# Substitutions in a minibinder against a phage tail assembly protein

The target was a phage tail assembly protein from Alteromonadales, or possibly one domain of it. The binding site comprised nonpolar side chains, including several leucines and methionines, interspersed with polar and acidic ones. All structures and binding outcomes were computed from modelled complexes, and none was measured.

Target sequence: MNQKNTSLITMVRAAVELDYPIKRGDKEIKTIELRKPRAGEMRGLSLTDVLQMEFNALNRLLPRITNPALTEAEIMNLDPADLLQIGSEVTSFLLSKKMRGEMNEDVYQSS

Starting binder: SEKKKKKFKKIFLKQIIIDLYLFDKEIEKMAKKPNIKDPEKKERILRRAKEVVKQIRVIYEKAKNTDDIEELYELLAEFIKLQGEYRELMKQLQ

The predicted pose of the binder on its target:
Amino acid sequence: MNQKNTSLITMVRAAVELDYPIKRGDKEIKTIELRKPRAGEMRGLSLTDVLQMEFNALNRLLPRITNPALTEAEIMNLDPADLLQIGSEVTSFLLSKKMRGEMNEDVYQSS
Amino acid sequence: SEKKKKKFKKIFLKQIIIDLYLFDKEIEKMAKKPNIKDPEKKERILRRAKEVVKQIRVIYEKAKNTDDIEELYELLAEFIKLQGEYRELMKQLQ
């Protein structure tokens, strides 16, 4: 029966296939695995900054939650499309169902 | 590729909506906070923050109506600049 529990833990992970692989010597990183940040990985970071994809927050967070672990230099050199996809997966880990429901209504009311 | 461009646009539009939601919630929260020391400054900052949010809504509409990846990259750069301006305004309310 532990497959359900394992699946719940696995569902807080996401694989991102990079449009522009990262070069490390003769090898390339084509896919990275992202993990849902835990409280320790959020140390020194604002949840709001991360949800808004603030770059300094992402640049500090991503080395802590990527496999293989990316360096800040590698993150700085990501193609914008890859960075946006990575940040979107992180946001999806952290955005609650309540927030998602409210976003549809609040966008219309805030115009 | 067209597949990659479509994915970029979809993710970008989603992120703008998330930011608009979070900014509106934060502005509402700050408007309710009492600020006995300088209420005129608070009102001025919040008015500027609402104007930045309006500009971000314009970016959203422009991004929604284009499939040109170079235009989308320019809109992303503008969006990031406006996010920075908004964050500086909110720091002044702290």

The 94-residue binder met the target through its first and third helices. Each mutant was made from the best design so far and compared with it. All substitutions were in the binder.

## Asp24→Pro

Asp24, in helix 1, had no stable contact with the target. With Asp24→Pro, the modelled binder held the target less firmly, and the mutant was dropped. It could not be docked reliably. Proline lacks a backbone amide hydrogen and may have distorted this target-facing helix.

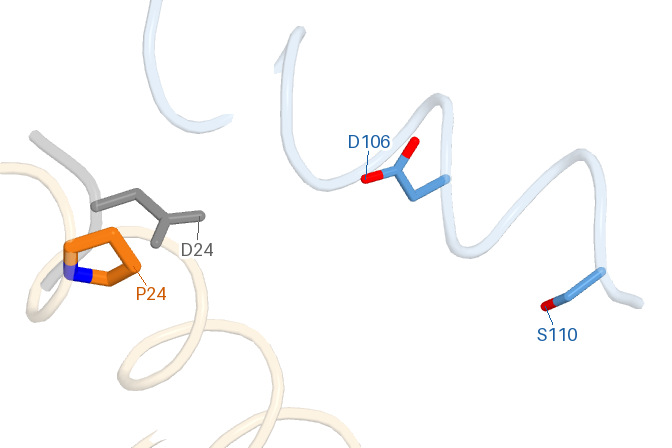
Asp24→Pro with target Asp106 and Ser110, showing the old side chain in gray, the new one in orange and target residues in blue. Each close-up shows one of several predicted models, with close polar atoms joined by dashes; some don't hold up in repeat predictions, and the text doesn't count them.

## Ile80→Phe

Ile80, in helix 3, made no consistent target contact. Ile80→Phe was predicted to be an improvement and was carried forward. The new ring only grazed target Met53, but its greater reach probably let it begin covering nonpolar surface that isoleucine missed.

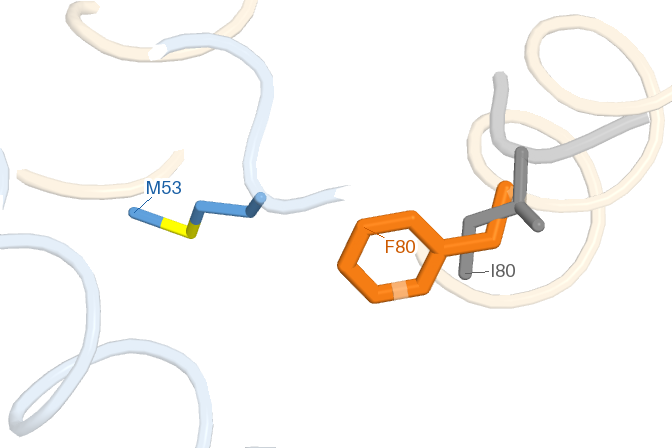
Ile80→Phe with target Met53.

## Lys25→Ser, Leu76→Gln and Arg87→Gln

Lys25, in helix 1, formed a salt bridge with target Glu102. In helix 3, Leu76 lay against target Pro80, while Arg87 paired with target Asp49, hydrogen-bonded to Gln52 and touched Glu54. The mutant's affinity was estimated to be lower than that of the best design so far, and it was discarded. No dependable complex emerged. The lost salt bridges or the more polar residue at 76 could have been responsible.

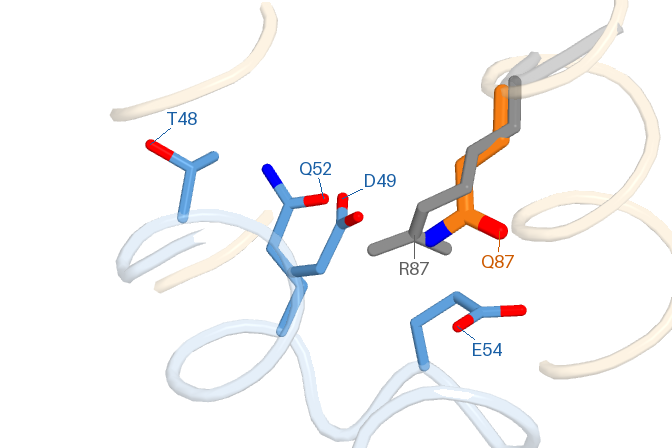
Arg87→Gln, overlaid on the earlier design's pose, with target Thr48, Asp49, Gln52 and Glu54.

## Lys7→Glu and Ile11→Thr

In helix 1, Lys7 brushed target Gln85, and Ile11 rested on target Leu84 and Gln85. The computed verdict was no difference, and the pair was not kept. Glu7 still brushed Gln85, while Thr11 retained only Leu84. Threonine's methyl group may have preserved the useful part of the isoleucine contact.

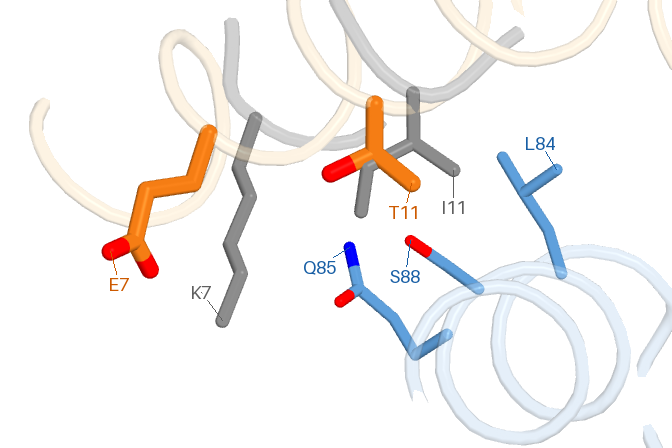
Lys7→Glu and Ile11→Thr with target Leu84, Gln85 and Ser88.

## Lys91→Arg

Lys91, near the end of helix 3, did not engage the target. Binding was expected to hold with Lys91→Arg, and lysine was retained. Arginine also stayed clear, so the exchange probably just preserved a positive charge outside the interface.

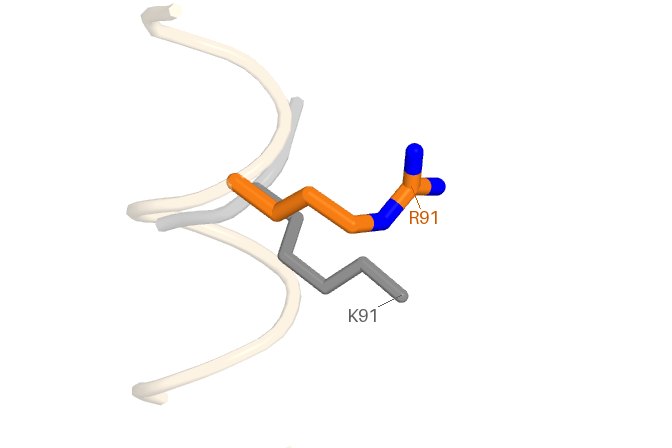
Lys91→Arg, with no target residue close enough to be drawn.

## Lys7→Met

Lys7 had only its marginal contact with target Gln85. With Lys7→Met, the binder was predicted to grip less firmly, and the substitution was rejected. Methionine made no lasting contact. Since glutamate had been tolerated alongside Thr11, this edge position may prefer a polar side chain, although so faint a contact explained little.

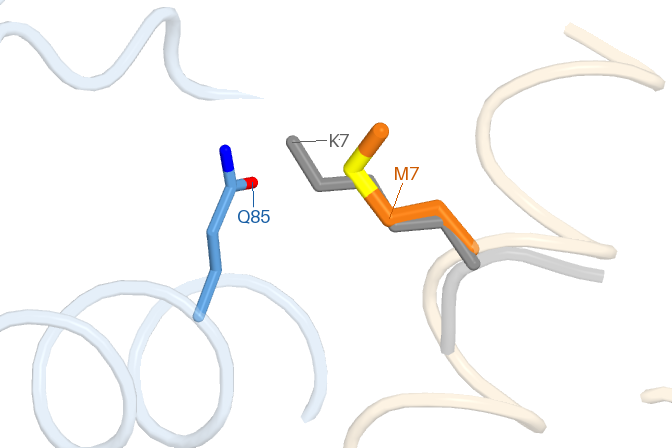
Lys7→Met with target Gln85.

## Tyr21→Val

Tyr21, in helix 1, hydrogen-bonded to target Glu102 and lay against that residue, Met103 and Tyr108. Tyr21→Val was a likely setback in the model and was not adopted. Valine scarcely reached Glu102. Binder Lys14 and Leu22 gained contacts with target Met103 and Met99, respectively, but these apparently could not replace the ring's broad surface and hydroxyl group.

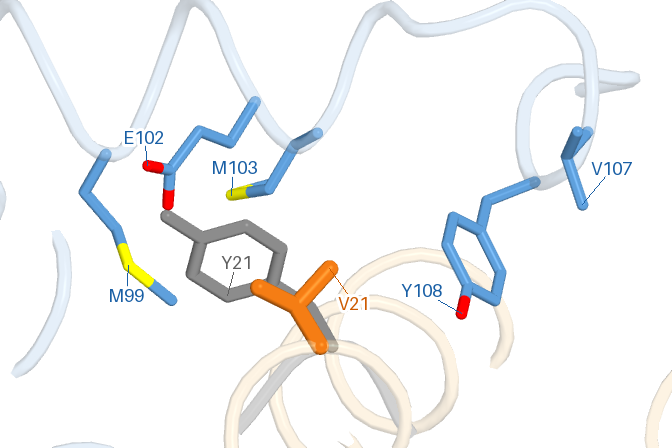
Tyr21→Val with target Met99, Glu102, Met103, Val107 and Tyr108.

## Ile17→Lys

Ile17, in helix 1, lightly touched target Met103. The estimated affinity of Ile17→Lys was close to that of the best design so far, which remained in place. Lysine skimmed target Met103, Asn104 and Tyr108, and binder Arg87 lost contact with target Glu54. Position 17 seemed peripheral enough to accept a charge.

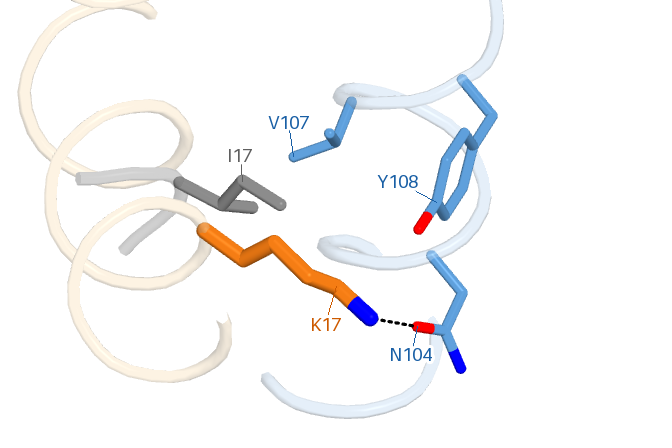
Ile17→Lys with target Asn104, Val107 and Tyr108.

## Gln15→Asn, Leu76→Trp and Gln83→Asp

Gln15, in helix 1, hydrogen-bonded to the backbone of target Leu51 and touched Met53. In helix 3, Leu76 contacted target Pro80, and Gln83 hydrogen-bonded to the backbone of target Gln52. The computed verdict was far worse, and the mutant was discarded. Its placement on the target was uncertain. Asparagine may have been too short, tryptophan too bulky, or aspartate unable to donate a hydrogen bond; these effects could not be separated.

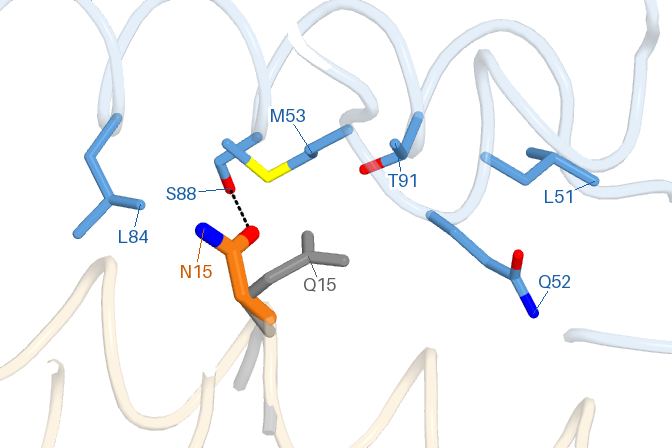
Gln15→Asn with target Leu51, Gln52, Met53, Leu84, Ser88 and Thr91.

## Arg87→Phe

Arg87 still had its salt bridge to target Asp49, hydrogen bond to Gln52 and contact with Glu54. For Arg87→Phe, the model expected binding to rise, and the substitution was kept. The ring lay across target Gln52 and Glu54, while binder Phe12 and Phe80 settled against target Leu84 and Met53, respectively. Covering the carbon portions of polar side chains, with closer packing elsewhere, apparently outweighed the salt bridge.

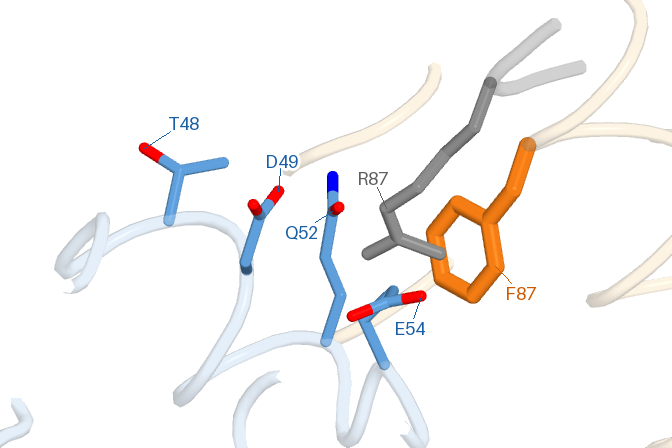
Arg87→Phe with target Thr48, Asp49, Gln52 and Glu54.

## Leu76→Lys

Leu76 now sat against target Pro80 and Leu84. With Leu76→Lys, the modelled binder held the target far less firmly, so leucine stayed. No trustworthy binding arrangement was found, probably because burying a charge against this nonpolar patch was costly. The earlier mutants containing Gln76 or Trp76 were consistent with a preference for a medium-sized hydrophobic residue.

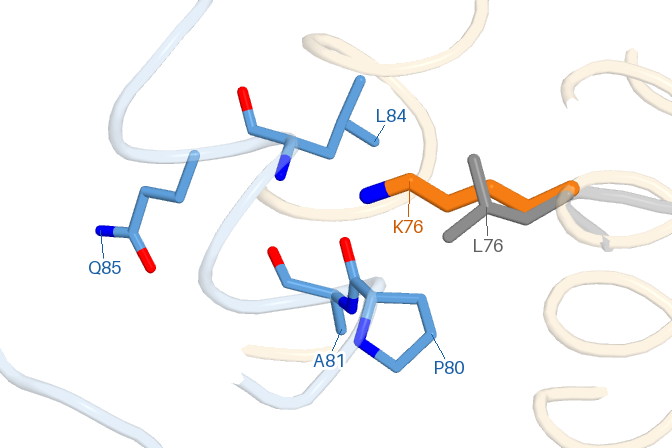
Leu76→Lys, overlaid on the earlier design's pose, with target Pro80, Ala81, Leu84 and Gln85.

## Ile11→Thr, Tyr73→Arg and Gln83→Asn

Ile11 contacted target Leu84, Tyr73 in helix 3 rested on target Ala81, and Gln83 hydrogen-bonded to the backbone of target Gln52. The combination was predicted to be a large improvement, and all three substitutions were carried forward.

Thr11 and Asn83 preserved their predecessors' contacts, and Arg73 formed a salt bridge with target Asp79. Binder Phe80 gained contacts with target Leu83 and Leu84, while binder Lys14 lost a hydrogen bond to target Ser92. The new charge pair and the closer seating of helix 3 were plausible contributors, but no substitution could be credited individually.

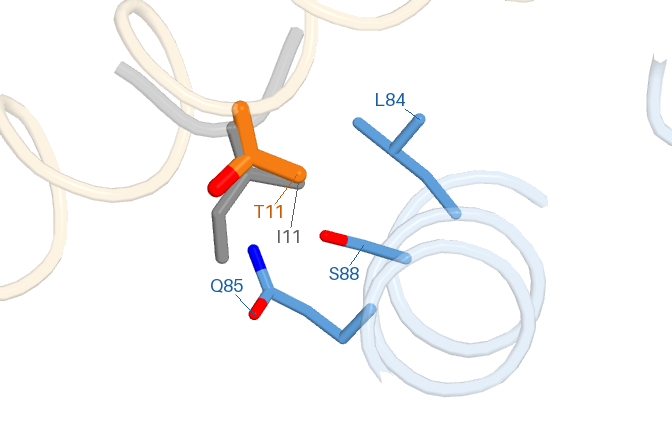
Ile11→Thr with target Leu84, Gln85 and Ser88.

## Ile18→Leu, Leu22→Gln and Phe80→Val

In helix 1, Ile18 contacted target Thr91, Leu95 and Met103, and Leu22 contacted target Leu51 and Gln52. Phe80 covered target Met53, Pro80, Leu83 and Leu84. Estimated affinity fell far below that of the best design so far, and the mutant was dropped. The model could not place it with confidence. Changing shape at 18, polarity at 22 and size at 80 together probably disrupted the hydrophobic center of the interface.

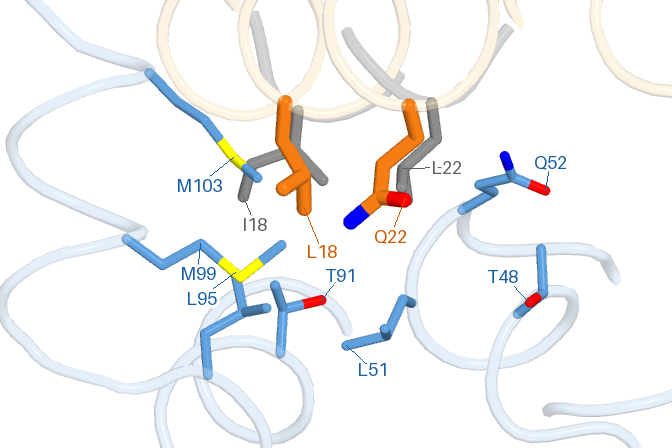
Ile18→Leu and Leu22→Gln with target Thr48, Leu51, Gln52, Thr91, Leu95, Met99 and Met103.

## Leu20→Phe and Glu43→Ala

Leu20, in helix 1, touched target Tyr108, whereas Glu43, in helix 2, had no regular target partner. The computed verdict was better, and both substitutions were kept. Neither new residue held a target contact. Binder Phe12 lost its packing against target Leu84, and binder Glu26 approached the like-charged target Asp49. These contacts did not explain the gain.

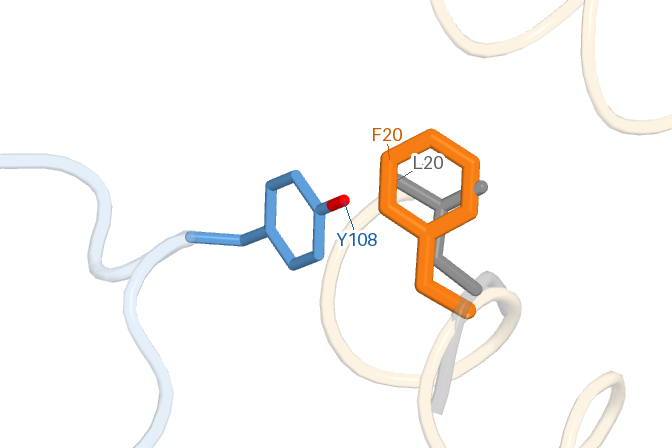
Leu20→Phe with target Tyr108.

## Phe12→Leu and Asn65→Ala

Phe12, in helix 1, just reached target Leu84, and Asn65, in helix 2, lay outside the interface. Binding was expected to hold, and the pair was not adopted. Leu12 kept the faint contact, and Ala65 made none. Binder Ile18 gained contact with target Thr91, Phe80 lost target Met53, and Glu26 moved away from target Asp49. These shifts may have offset one another.

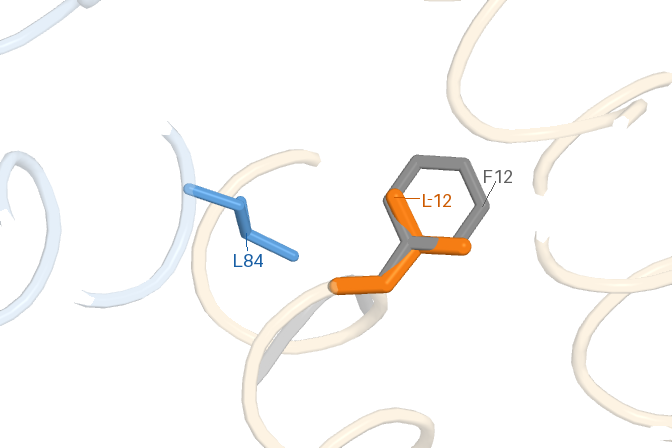
Phe12→Leu with target Leu84.

## Asp24→Asn, Tyr60→Arg and Glu70→Asp

Asp24 and Glu70, in helices 1 and 3, had no persistent target contacts, while Tyr60, in helix 2, grazed target Tyr108. With these substitutions, the binder was predicted to hold on less firmly, and they were rejected. Only Arg60 reached the target, brushing Val107, Ser110 and Ser111. Binder Tyr21 lost target Met99, and Glu26 lost both its hydrogen bond to target Gln52 and its proximity to Asp49. A shift in helix 1 may have caused the decline.

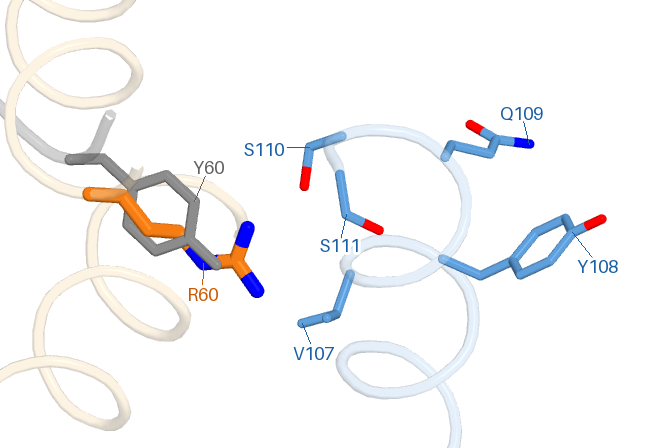
Tyr60→Arg with target Val107, Tyr108, Gln109, Ser110 and Ser111.

## Met90→Lys

Met90, late in helix 3, had no sustained target contact. Met90→Lys was likely a wash in the model, and methionine was retained. Lysine formed a salt bridge with target Asp49, but at the rim of the interface that attraction may only have repaid the cost of displacing water.

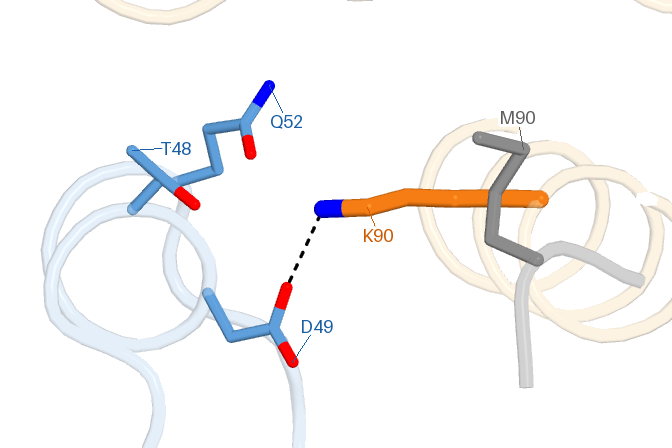
Met90→Lys with target Thr48, Asp49 and Gln52.

## Ala49→Gln

Ala49, in helix 2, did not engage the target. The estimated affinity of Ala49→Gln was about that of the best design so far, which was kept. Glutamine made no stable contact either, presumably because the position lay away from the binding face.

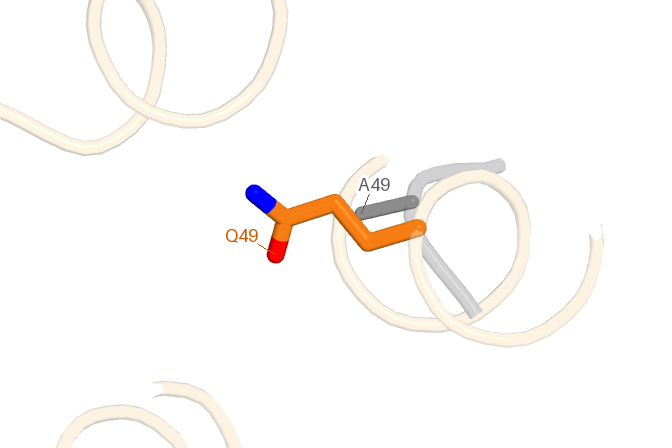
Ala49→Gln, with no target residue near enough to be shown.

## Lys14→Gln, Phe20→Leu and Phe23→Tyr

In helix 1, Lys14 sat near the like-charged target Arg100, Phe20 had no consistent target contact, and Phe23 skimmed target Gln52. The computed verdict was worse, and the mutant was discarded. Gln14 and Leu20 made no stable contacts, and Tyr23 pressed against Gln52. Binder Asn83 lost its hydrogen bond to that residue's backbone, and Phe80 lost target Met53. These losses may have outweighed relief of the charge repulsion, although the substitution responsible was not identified.

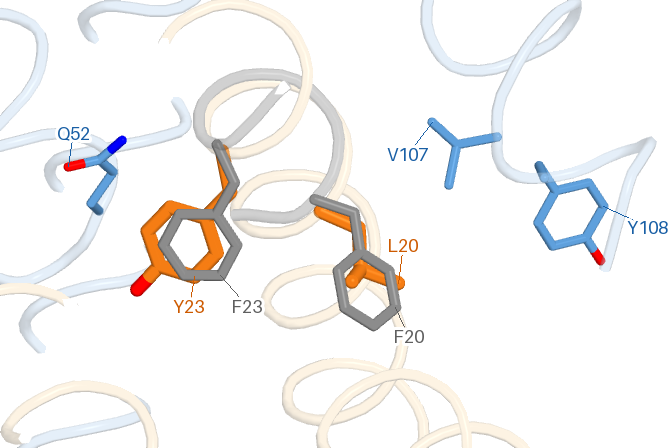
Phe20→Leu and Phe23→Tyr with target Gln52, Val107 and Tyr108.

## The final design

The best design overall carried Ile11→Thr, Leu20→Phe, Glu43→Ala, Tyr73→Arg, Ile80→Phe, Gln83→Asn and Arg87→Phe. It was predicted to bind far better than the starting design, with a confidently modelled interface.

Final binder: SEKKKKKFKKTFLKQIIIDFYLFDKEIEKMAKKPNIKDPEKKARILRRAKEVVKQIRVIYEKAKNTDDIEELRELLAEFFKLNGEYFELMKQLQ

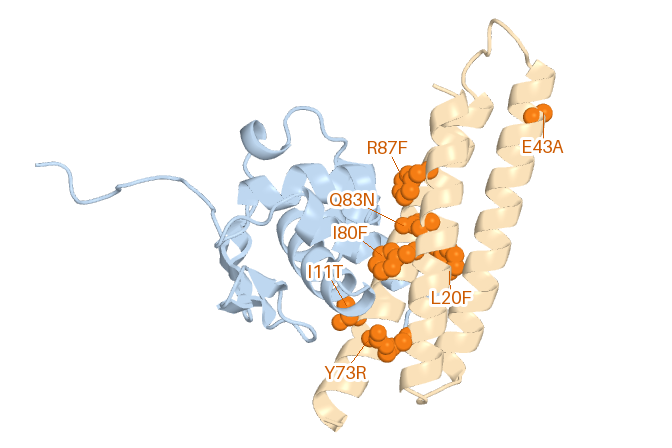
The final complex, with the target in pale blue, the binder in pale orange and side chains differing from the start as orange spheres.

## What the target wants from a binder

The predictions favored a hydrophobic face on helix 3: leucine at 76 against target Pro80 and Leu84, phenylalanine at 80 over target Met53, Pro80, Leu83 and Leu84, and phenylalanine at 87 across target Gln52 and Glu54. On helix 1, they favored tyrosine at 21, against target Met99, Glu102 and Met103. Each of these preferences had support from a single substitution.

Evidence from combined substitutions favored keeping nonpolar Ile18 near target Leu95 and Met103, and Leu22 near target Leu51. It also supported amide side chains at 15 and 83, hydrogen-bonded to the backbone of target Leu51 and Gln52, and arginine at 73 opposite target Asp79.

The predictions argued against a charge at 76, a small side chain at 21, proline at 24 and methionine at 7. Salt bridges to target Asp49 appeared dispensable, and the substitutions tried at binder positions 17, 49, 90 and 91 made little computed difference.